Substitutions in a nanobody designed against 50S ribosomal protein L7ae

Target, 50S ribosomal protein L7ae: MNKILSILGLCMKAGLLSAGDASAENAIKSQNAKLVIVADDASANTKKKFYNSCEFYKVKIVYYGNKEELGKAVGKAERSVMAVCDDGFTKKLEGLLEA

Starting nanobody, numbered sequentially rather than by an antibody scheme: EVQLVESGGGLVQPGGSLTLSCAASGFTVSRYLMAWYRQAPGKKRELVAGIFGDVIIKYMDSVKGRFTISRDNAKNSVYLQMNSLRAEDTAVYYCARSSWALIGDADLYDSWGQGTLVTVSS

Computed backbone of the complex, before any changes:
């Protein structure tokens, strides 16, 4: 499992990752989300929804991975969206995304 | 390191066309919001067009119908096709990247190219 997916798993175990459409949206609206990750194969509606939410609530957003590998990394079924709710994990993930 | 290199600028007559290219390295363009900005002498940088993934594309009003932003993921590059060029399009054009969803806020772009000059002579 690559380093980005491993970090997402650790973030989930620490209770600092909101995985799934509803959970990620709630984290964005409550200002808990620090970085939103949307799967490359998420639906057009999902991509538009989370772009608009992150634009309105001023939250960082990137595309990464696919639904299957994101879900597997956090011990769940397919996941189109997840929100990282911690500055430390966000900084580590941002560095890995640029590696 | 993150780098953005623009090319394709030049001198063109009004009504002409140019294609600008932005070659990216150190990151994957499809993961981020990518934009073209321009700056004419004595003016502030202004958004021209932005692209995020396959569903978010925005243009400034004055270029709609004339300019097209696109992305080639295999070449890790972003393009700006400029048609029906006018004198007011004369500017240095910059490619930029952001992790933020705020497409029109130049202060939230974290990486910029050095720019490519487009001159539309009357």
């Amino acid at each position: 499992m690559n380093k980005i997916l491993s970090i997402l798993g650790l973030c989930m175990k620490a209770g600092l990752l909101s995985a799934g459409d509803a959970s990620a949206e709630n984290a964005i609206k409550s200002q808990n989300a620090k970085l939103v990750i949307v799967a490359d194969d998420a639906s057009a509606n999902t991509k538009k929804k989370f772009y608009n939410s992150c634009e309105f609530y001023k939250v960082k957003i990137v595309y990464y991975g696919n639904k299957e590998e994101l879900g597997k990394a956090v011990g769940k079924a397919e996941r189109s969206v997840m929100a990282v709710c911690d500055d430390g994990f966000t900084k580590k993930l941002e560095g890995l995304l640029e590696a | 390191e993150v780098q953005l290199v623009e090319s394709g600028g030049g001198l063109v007559q009004p009504g002409g066309s140019l294609t600008l290219s932005c070659a990216a390295s150190g990151f994957t363009v499809s993961r981020y919001l990518m934009a073209w900005y321009r700056q004419a002498p004595g003016k502030k940088r202004e958004l021209v067009a932005g692209i995020f993934g396959d569903v978010i594309i925005k243009y400034m009003d004055s270029v709609k119908g004339r300019f097209t932003i696109s992305r080639d993921n295999a070449k890790n590059s972003v393009y700006l096709q400029m048609n029906s060029l006018r004198a007011e399009d004369t500017a240095v054009y910059y490619c930029a990247r952001s992790s933020w969803a705020l497409i029109g806020d130049a202060d939230l772009y974290d990486s910029w190219g050095q720019g490519t000059l487009v001159t539309v002579s009357s």

All structures and binding effects described here are inferred by computation, not observed in experiments.

Applied to the starting design, which is the initial baseline, D54I, I56M and I103V together are predicted to be neutral for binding. In CDR2, D54 forms a salt bridge with target K47, whereas the uncharged I54 rests against target A44, which binder V55 no longer contacts. I56 lies against target K48 and Y51, and M56 keeps only Y51. In CDR3, I103 grazes target Y51, while the shorter valine makes no lasting contact. The individual effects cannot be separated from this variant alone, and the baseline is unchanged.

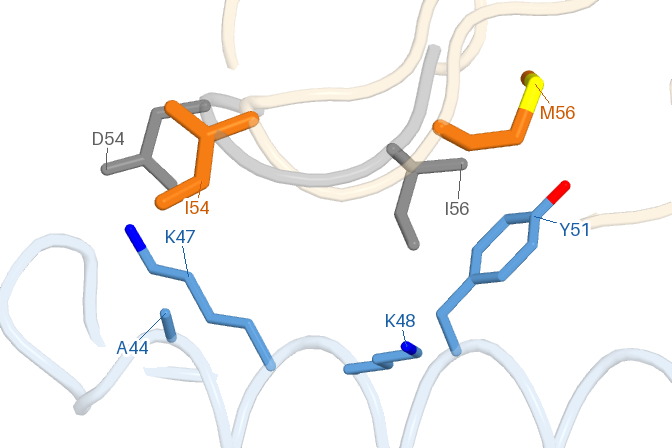
Close-up of I56M and D54I with target A44, K47, K48 and Y51, showing old side chains in gray, new ones in orange and target residues in blue. Only one of the repeated predictions is pictured each time, with dashes for its possible hydrogen bonds; only those that persist from model to model count as bonds in the text.

The S30V variant is assessed against the baseline, and its predicted binding is far worse. S30, in CDR1, only brushes target Y63. The valine variant cannot be placed reliably on the target, so there are no new contacts to compare. A branched, nonpolar side chain may disturb the loop, but the cause is unresolved. Serine is retained.

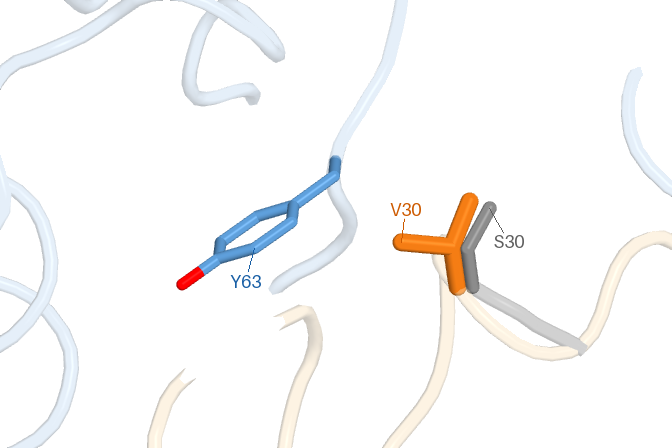
Close-up of S30V with target Y63.

Introduced into the baseline, A101L produces a large loss in computed binding. A101, in CDR3, makes a backbone hydrogen bond to target Y51 and nestles against Y51, C54 and E55 on a target helix. With leucine, no dependable model of the complex emerges. The likely inference is that a space suited to a methyl group cannot take a much larger side chain, and alanine stays.

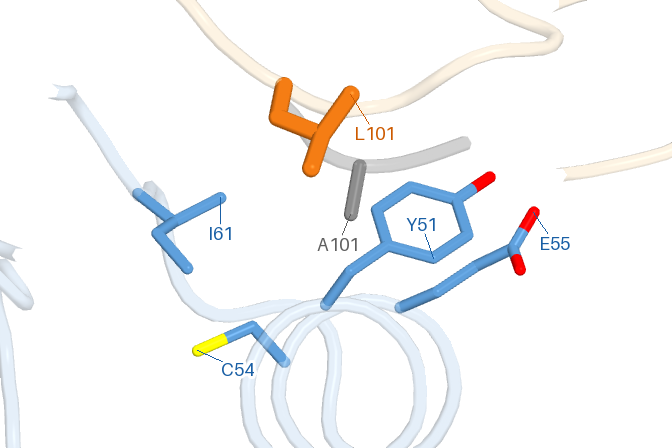
Close-up of A101L with target Y51, C54, E55 and I61.

On its own, I56M is predicted to be detrimental to binding. As before, methionine keeps the contact with target Y51 but gives up the one that isoleucine makes with target K48. The branched, less flexible isoleucine may fit this helical surface better. Because the earlier combination containing I56M is neutral, D54I, I103V or both probably offset its cost there. I56M is not adopted.

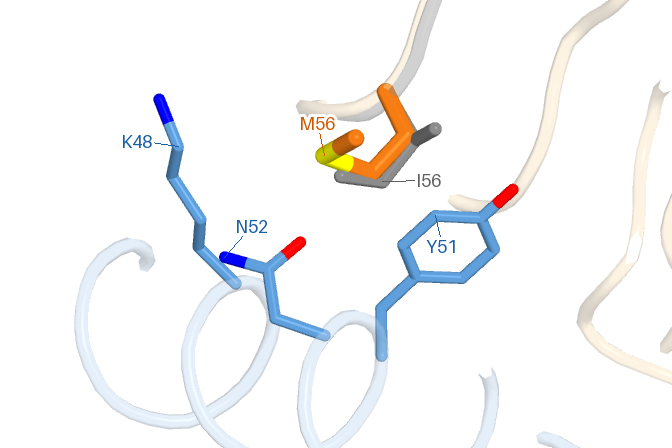
Close-up of I56M with target K48, Y51 and N52.

The A106P variant is compared with the baseline, and its predicted binding is better. Neither alanine nor proline at this CDR3 position has a persistent contact with the target, so contacts do not explain the gain. Proline restricts backbone rotation and might help hold the loop in a shape suited to the interface. A106P is carried into the baseline.

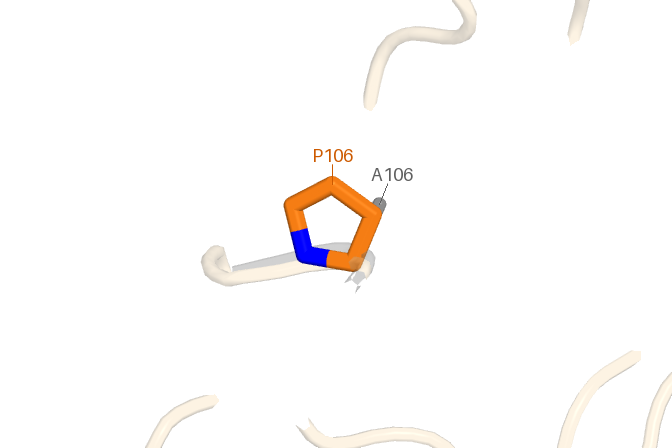
Close-up of A106P, with no target residue near enough to be drawn.

Introduced into this baseline, R97H produces a gain in modelled binding. The salt bridge from R97 in CDR3 to target E98 gives way to a hydrogen bond from histidine, and binder D110 comes close to the similarly charged E98. Both changes would ordinarily seem unfavorable, so the contacts offer no clear explanation, although the more compact histidine may fit better in this setting. The baseline now contains R97H and A106P.

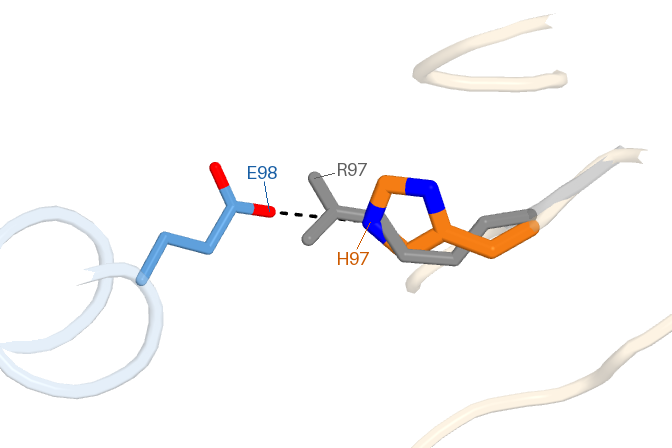
Close-up of R97H with target E98.

Applied to this binder, Y32K is predicted to be strongly detrimental. Y32, in CDR1, lies against V62 on a target strand, whereas lysine makes only a glancing contact with target E98. The neighboring binder residue R31 also loses its backbone hydrogen bond with target Y63 and its packing against Y63 and L97, although binder I103 gains contact with target Y51. The aromatic ring appears both to cover a nonpolar patch and to keep CDR1 aligned with the strand. Tyrosine is retained.

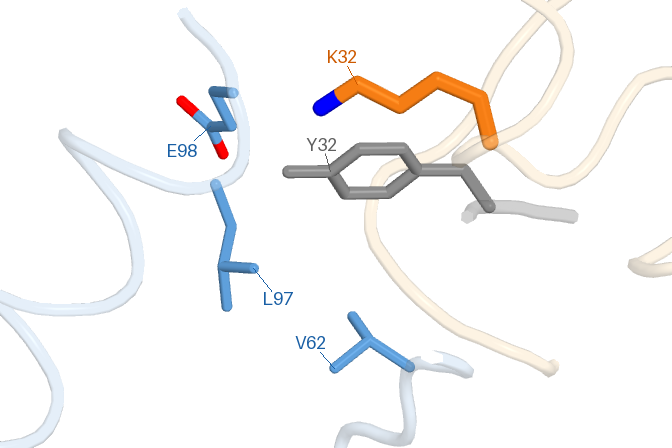
Close-up of Y32K with target V62, L97 and E98.

The T28N variant is set against the baseline, and its computed binding is about equivalent. Neither threonine nor asparagine at this CDR1 position engages the target steadily, which is consistent with an exchange of small polar residues having little effect. The substitution is not carried forward.

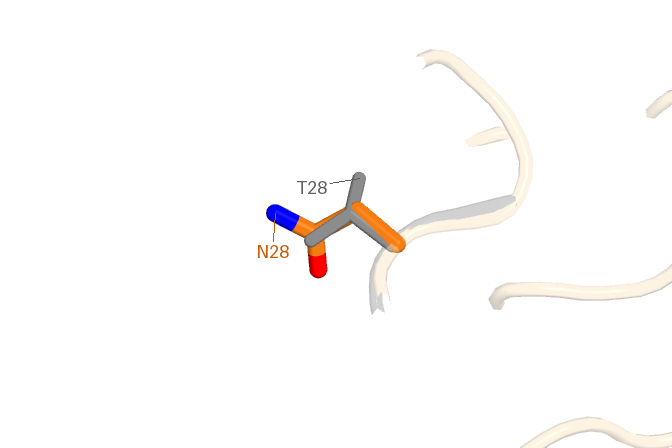
Close-up of T28N, with no target residue close enough to be shown.

Introduced into the baseline, G53N produces a large loss in predicted binding. G53, in CDR2, scarcely reaches target Y63. Asparagine presses against target K47 and Y63 and forms a hydrogen bond to Y63, while the adjacent binder F52 loses target V62. Added contacts therefore need not improve a design. Glycine may permit a backbone conformation or a close approach that a side chain obstructs, and it stays in the baseline.

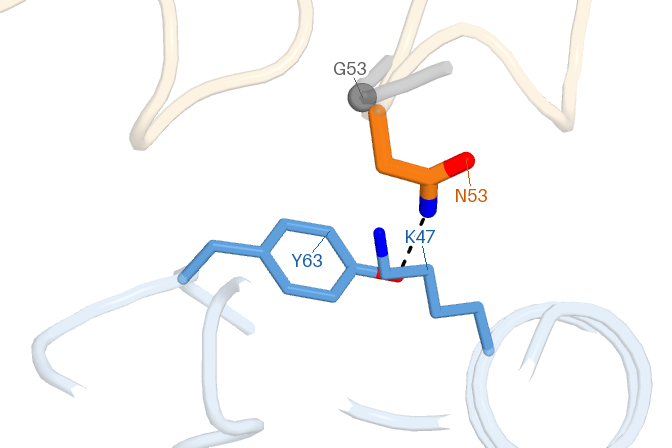
Close-up of G53N with target K47 and Y63.

In this binder, V55L is predicted to be neutral for binding. V55, in CDR2, sits against target A44, K47 and K48, and leucine keeps only K48. Nearby binder contacts shift as well: I56 loses target K48 and Y51, I57 picks up Y51, and F52 gains a backbone hydrogen bond to target Y63. The loop seems to absorb the larger residue through a roughly even trade of interactions. The baseline keeps valine.

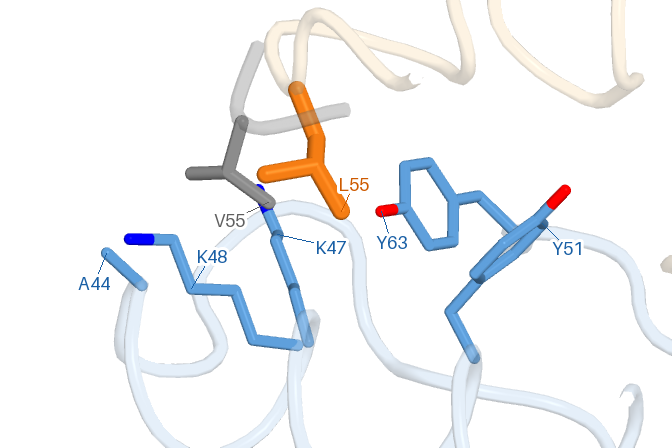
Close-up of V55L with target A44, K47, K48, Y51 and Y63.

The variant combining H97R, W100Y and L102H, all in CDR3, is assessed against the baseline, and its predicted binding is better. Arginine at 97 restores the salt bridge with target E98, and binder D110 no longer lies close to that glutamate. Y100 covers target K58, V59 and K60, as tryptophan does. L102 rests on target E55 and K58, whereas H102 gives up K58, stays against E55 and adds a hydrogen bond to its backbone. Elsewhere, binder I103 gains target Y51, while binder F52 and I56 lose target V62 and K48, respectively.

The new hydrogen bond, which a leucine side chain cannot form, is a plausible contributor, but no substitution can be credited individually. In particular, the result does not show that arginine is preferable to histidine at 97. This variant becomes the baseline, differing from the start by W100Y, L102H and A106P.

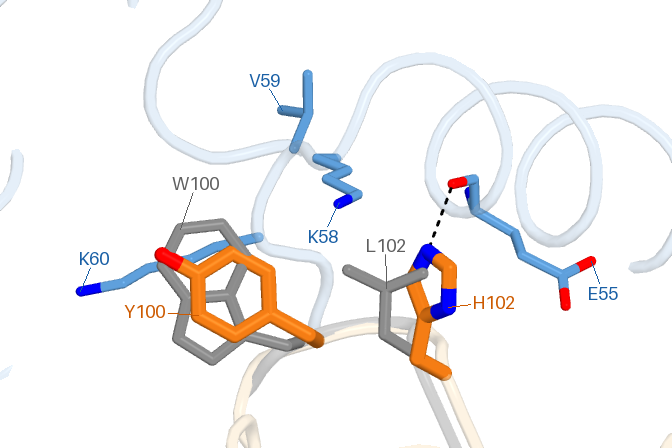
Close-up of W100Y and L102H with target E55, K58, V59 and K60.

Introduced into this baseline, R97Y produces a large loss in computed binding. A hydrogen bond replaces the salt bridge to target E98, and binder framework residue V2 loses its contact with E98. Meanwhile, binder R31 gains a hydrogen bond to the backbone of target L97, and F52 regains target V62. Loss of the salt bridge is an insufficient explanation, since R97H makes the same trade favorably in an earlier baseline. The bulkier tyrosine ring may instead fit poorly here. Arginine is retained.

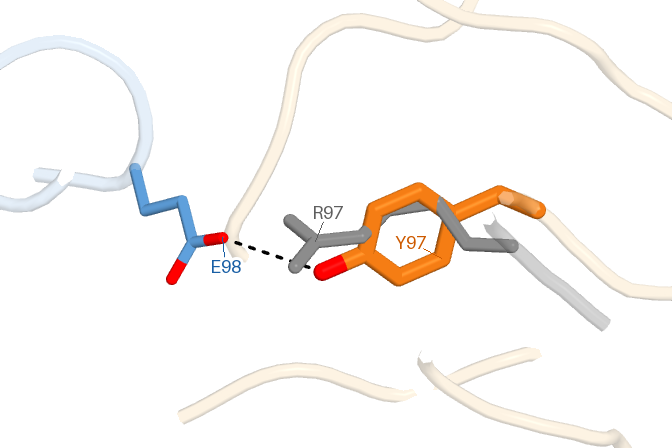
Close-up of R97Y with target E98.

Applied together, R31K, D54S and Y100V are predicted to be strongly detrimental to binding. In the baseline, R31 engages target Y63, Y64 and L97, D54 pairs with target K47, and Y100 covers target K58 to K60. The variant has no reliably modelled position on the target. Shortening side chains in all three CDRs may remove too much support at once, but the loss cannot be assigned to any one substitution. None is kept.

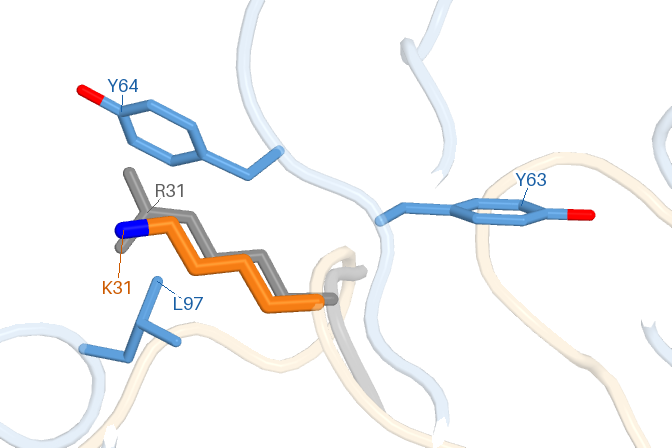
Close-up of R31K with target Y63, Y64 and L97.

The variant with G26A, F52L and G53L is compared with the baseline, and its predicted binding is far worse. In CDR1, G26 skims target L97, E98 and A99, and alanine skims only E98. In CDR2, F52 spans target Y51, I61 and Y63, but L52 reaches only Y51, while L53 lies against Y63 where glycine hardly meets it. Binder V2 and I103 also lose target E98 and Y51, respectively. The result echoes G53N, although reduced coverage at 52 or the change at 26 could also be responsible. The baseline stands.

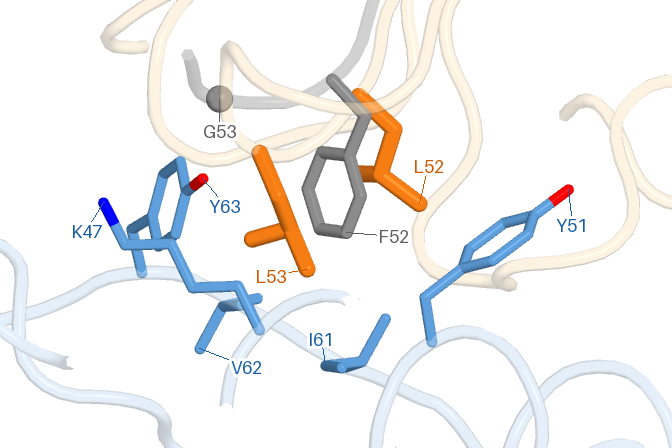
Close-up of F52L and G53L with target K47, Y51, I61, V62 and Y63.

Introduced into the baseline, R31Y produces essentially no net change in modelled binding. Tyrosine preserves the backbone hydrogen bond with target Y63 and the packing against Y64 and L97, but not the packing against Y63. Binder F52 and I56 regain target V62 and K48, respectively. A bond between backbones requires no particular side chain, which may explain the tolerance. The baseline keeps arginine.

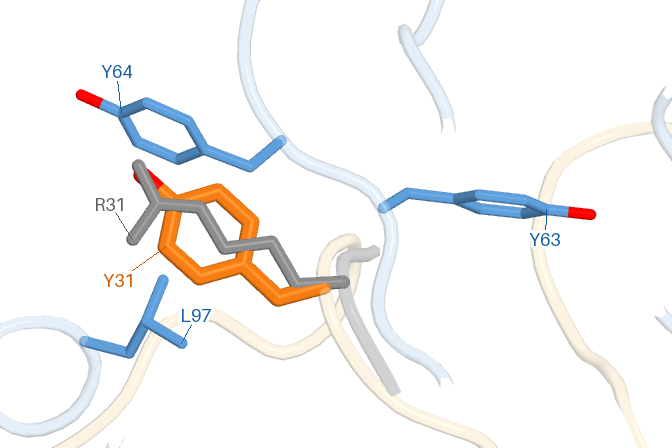
Close-up of R31Y with target Y63, Y64 and L97.

Applied to this binder, R31I, F52M and D54E together are predicted to be neutral. I31 keeps the backbone hydrogen bond with target Y63 but leans on V62 instead of Y63, Y64 and L97. M52 reaches target Y51, I61 and Y63, as phenylalanine does, and adds V62. E54 maintains the salt bridge with target K47 and also lies against it. Packing is lost between binder V55 and target K47, binder H102 and target E55, and binder I103 and target Y51. The main interactions apparently survive with different side chains, though opposing effects may cancel. The baseline is unchanged.

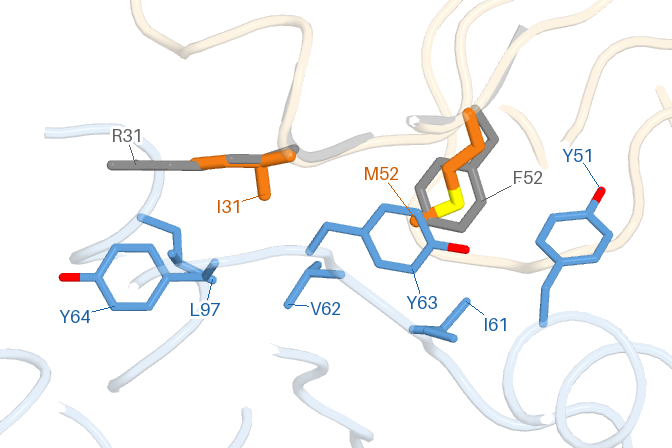
Close-up of R31I and F52M with target Y51, I61, V62, Y63, Y64 and L97.

The best design overall carries W100Y, L102H and A106P. It is predicted to bind far better than the starting nanobody, and its interface is modelled with confidence.

Final sequence: EVQLVESGGGLVQPGGSLTLSCAASGFTVSRYLMAWYRQAPGKKRELVAGIFGDVIIKYMDSVKGRFTISRDNAKNSVYLQMNSLRAEDTAVYYCARSSYAHIGDPDLYDSWGQGTLVTVSS

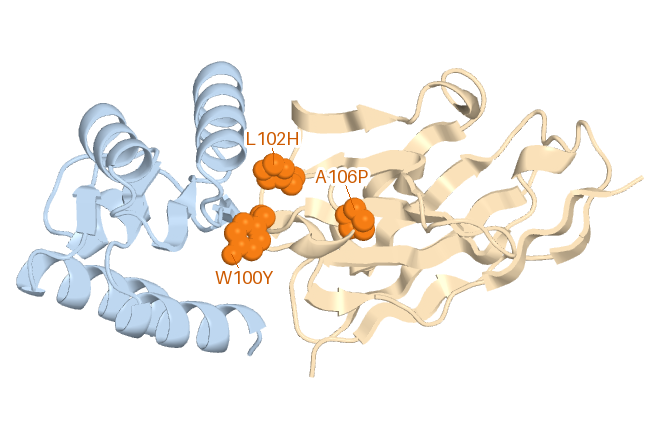
The whole final complex, with the target in pale blue, the binder in pale orange and the side chains that differ from the start as orange spheres.

For this target, the predictions favor a binder that pairs its backbone with the target strand, through binder position 31 to Y63 and binder S99 to I61. The side chain at 31 can vary, with arginine and tyrosine about equivalent. Around this pairing, they favor tyrosine at binder 32 over target V62, and a hydrophobic residue at binder 52 able to span target Y51, I61 and Y63, either phenylalanine or possibly methionine. The adjoining target helix suits branched aliphatic residues at binder 55 and 56 and a small alanine at 101. An acidic residue at binder 54 pairs with target K47, although one neutral combination does without it.

In CDR3, the predictions favor arginine or histidine at 97 facing target E98, an aromatic residue at 100 across target K58 to K60, and proline at 106, outside the contact surface. Histidine at 102, against target E55, is supported only as part of a combination. They disfavor valine at binder 30, lysine at 32, methionine alone at 56, tyrosine at 97, and added bulk at G53 or A101, even where a larger side chain makes new contacts.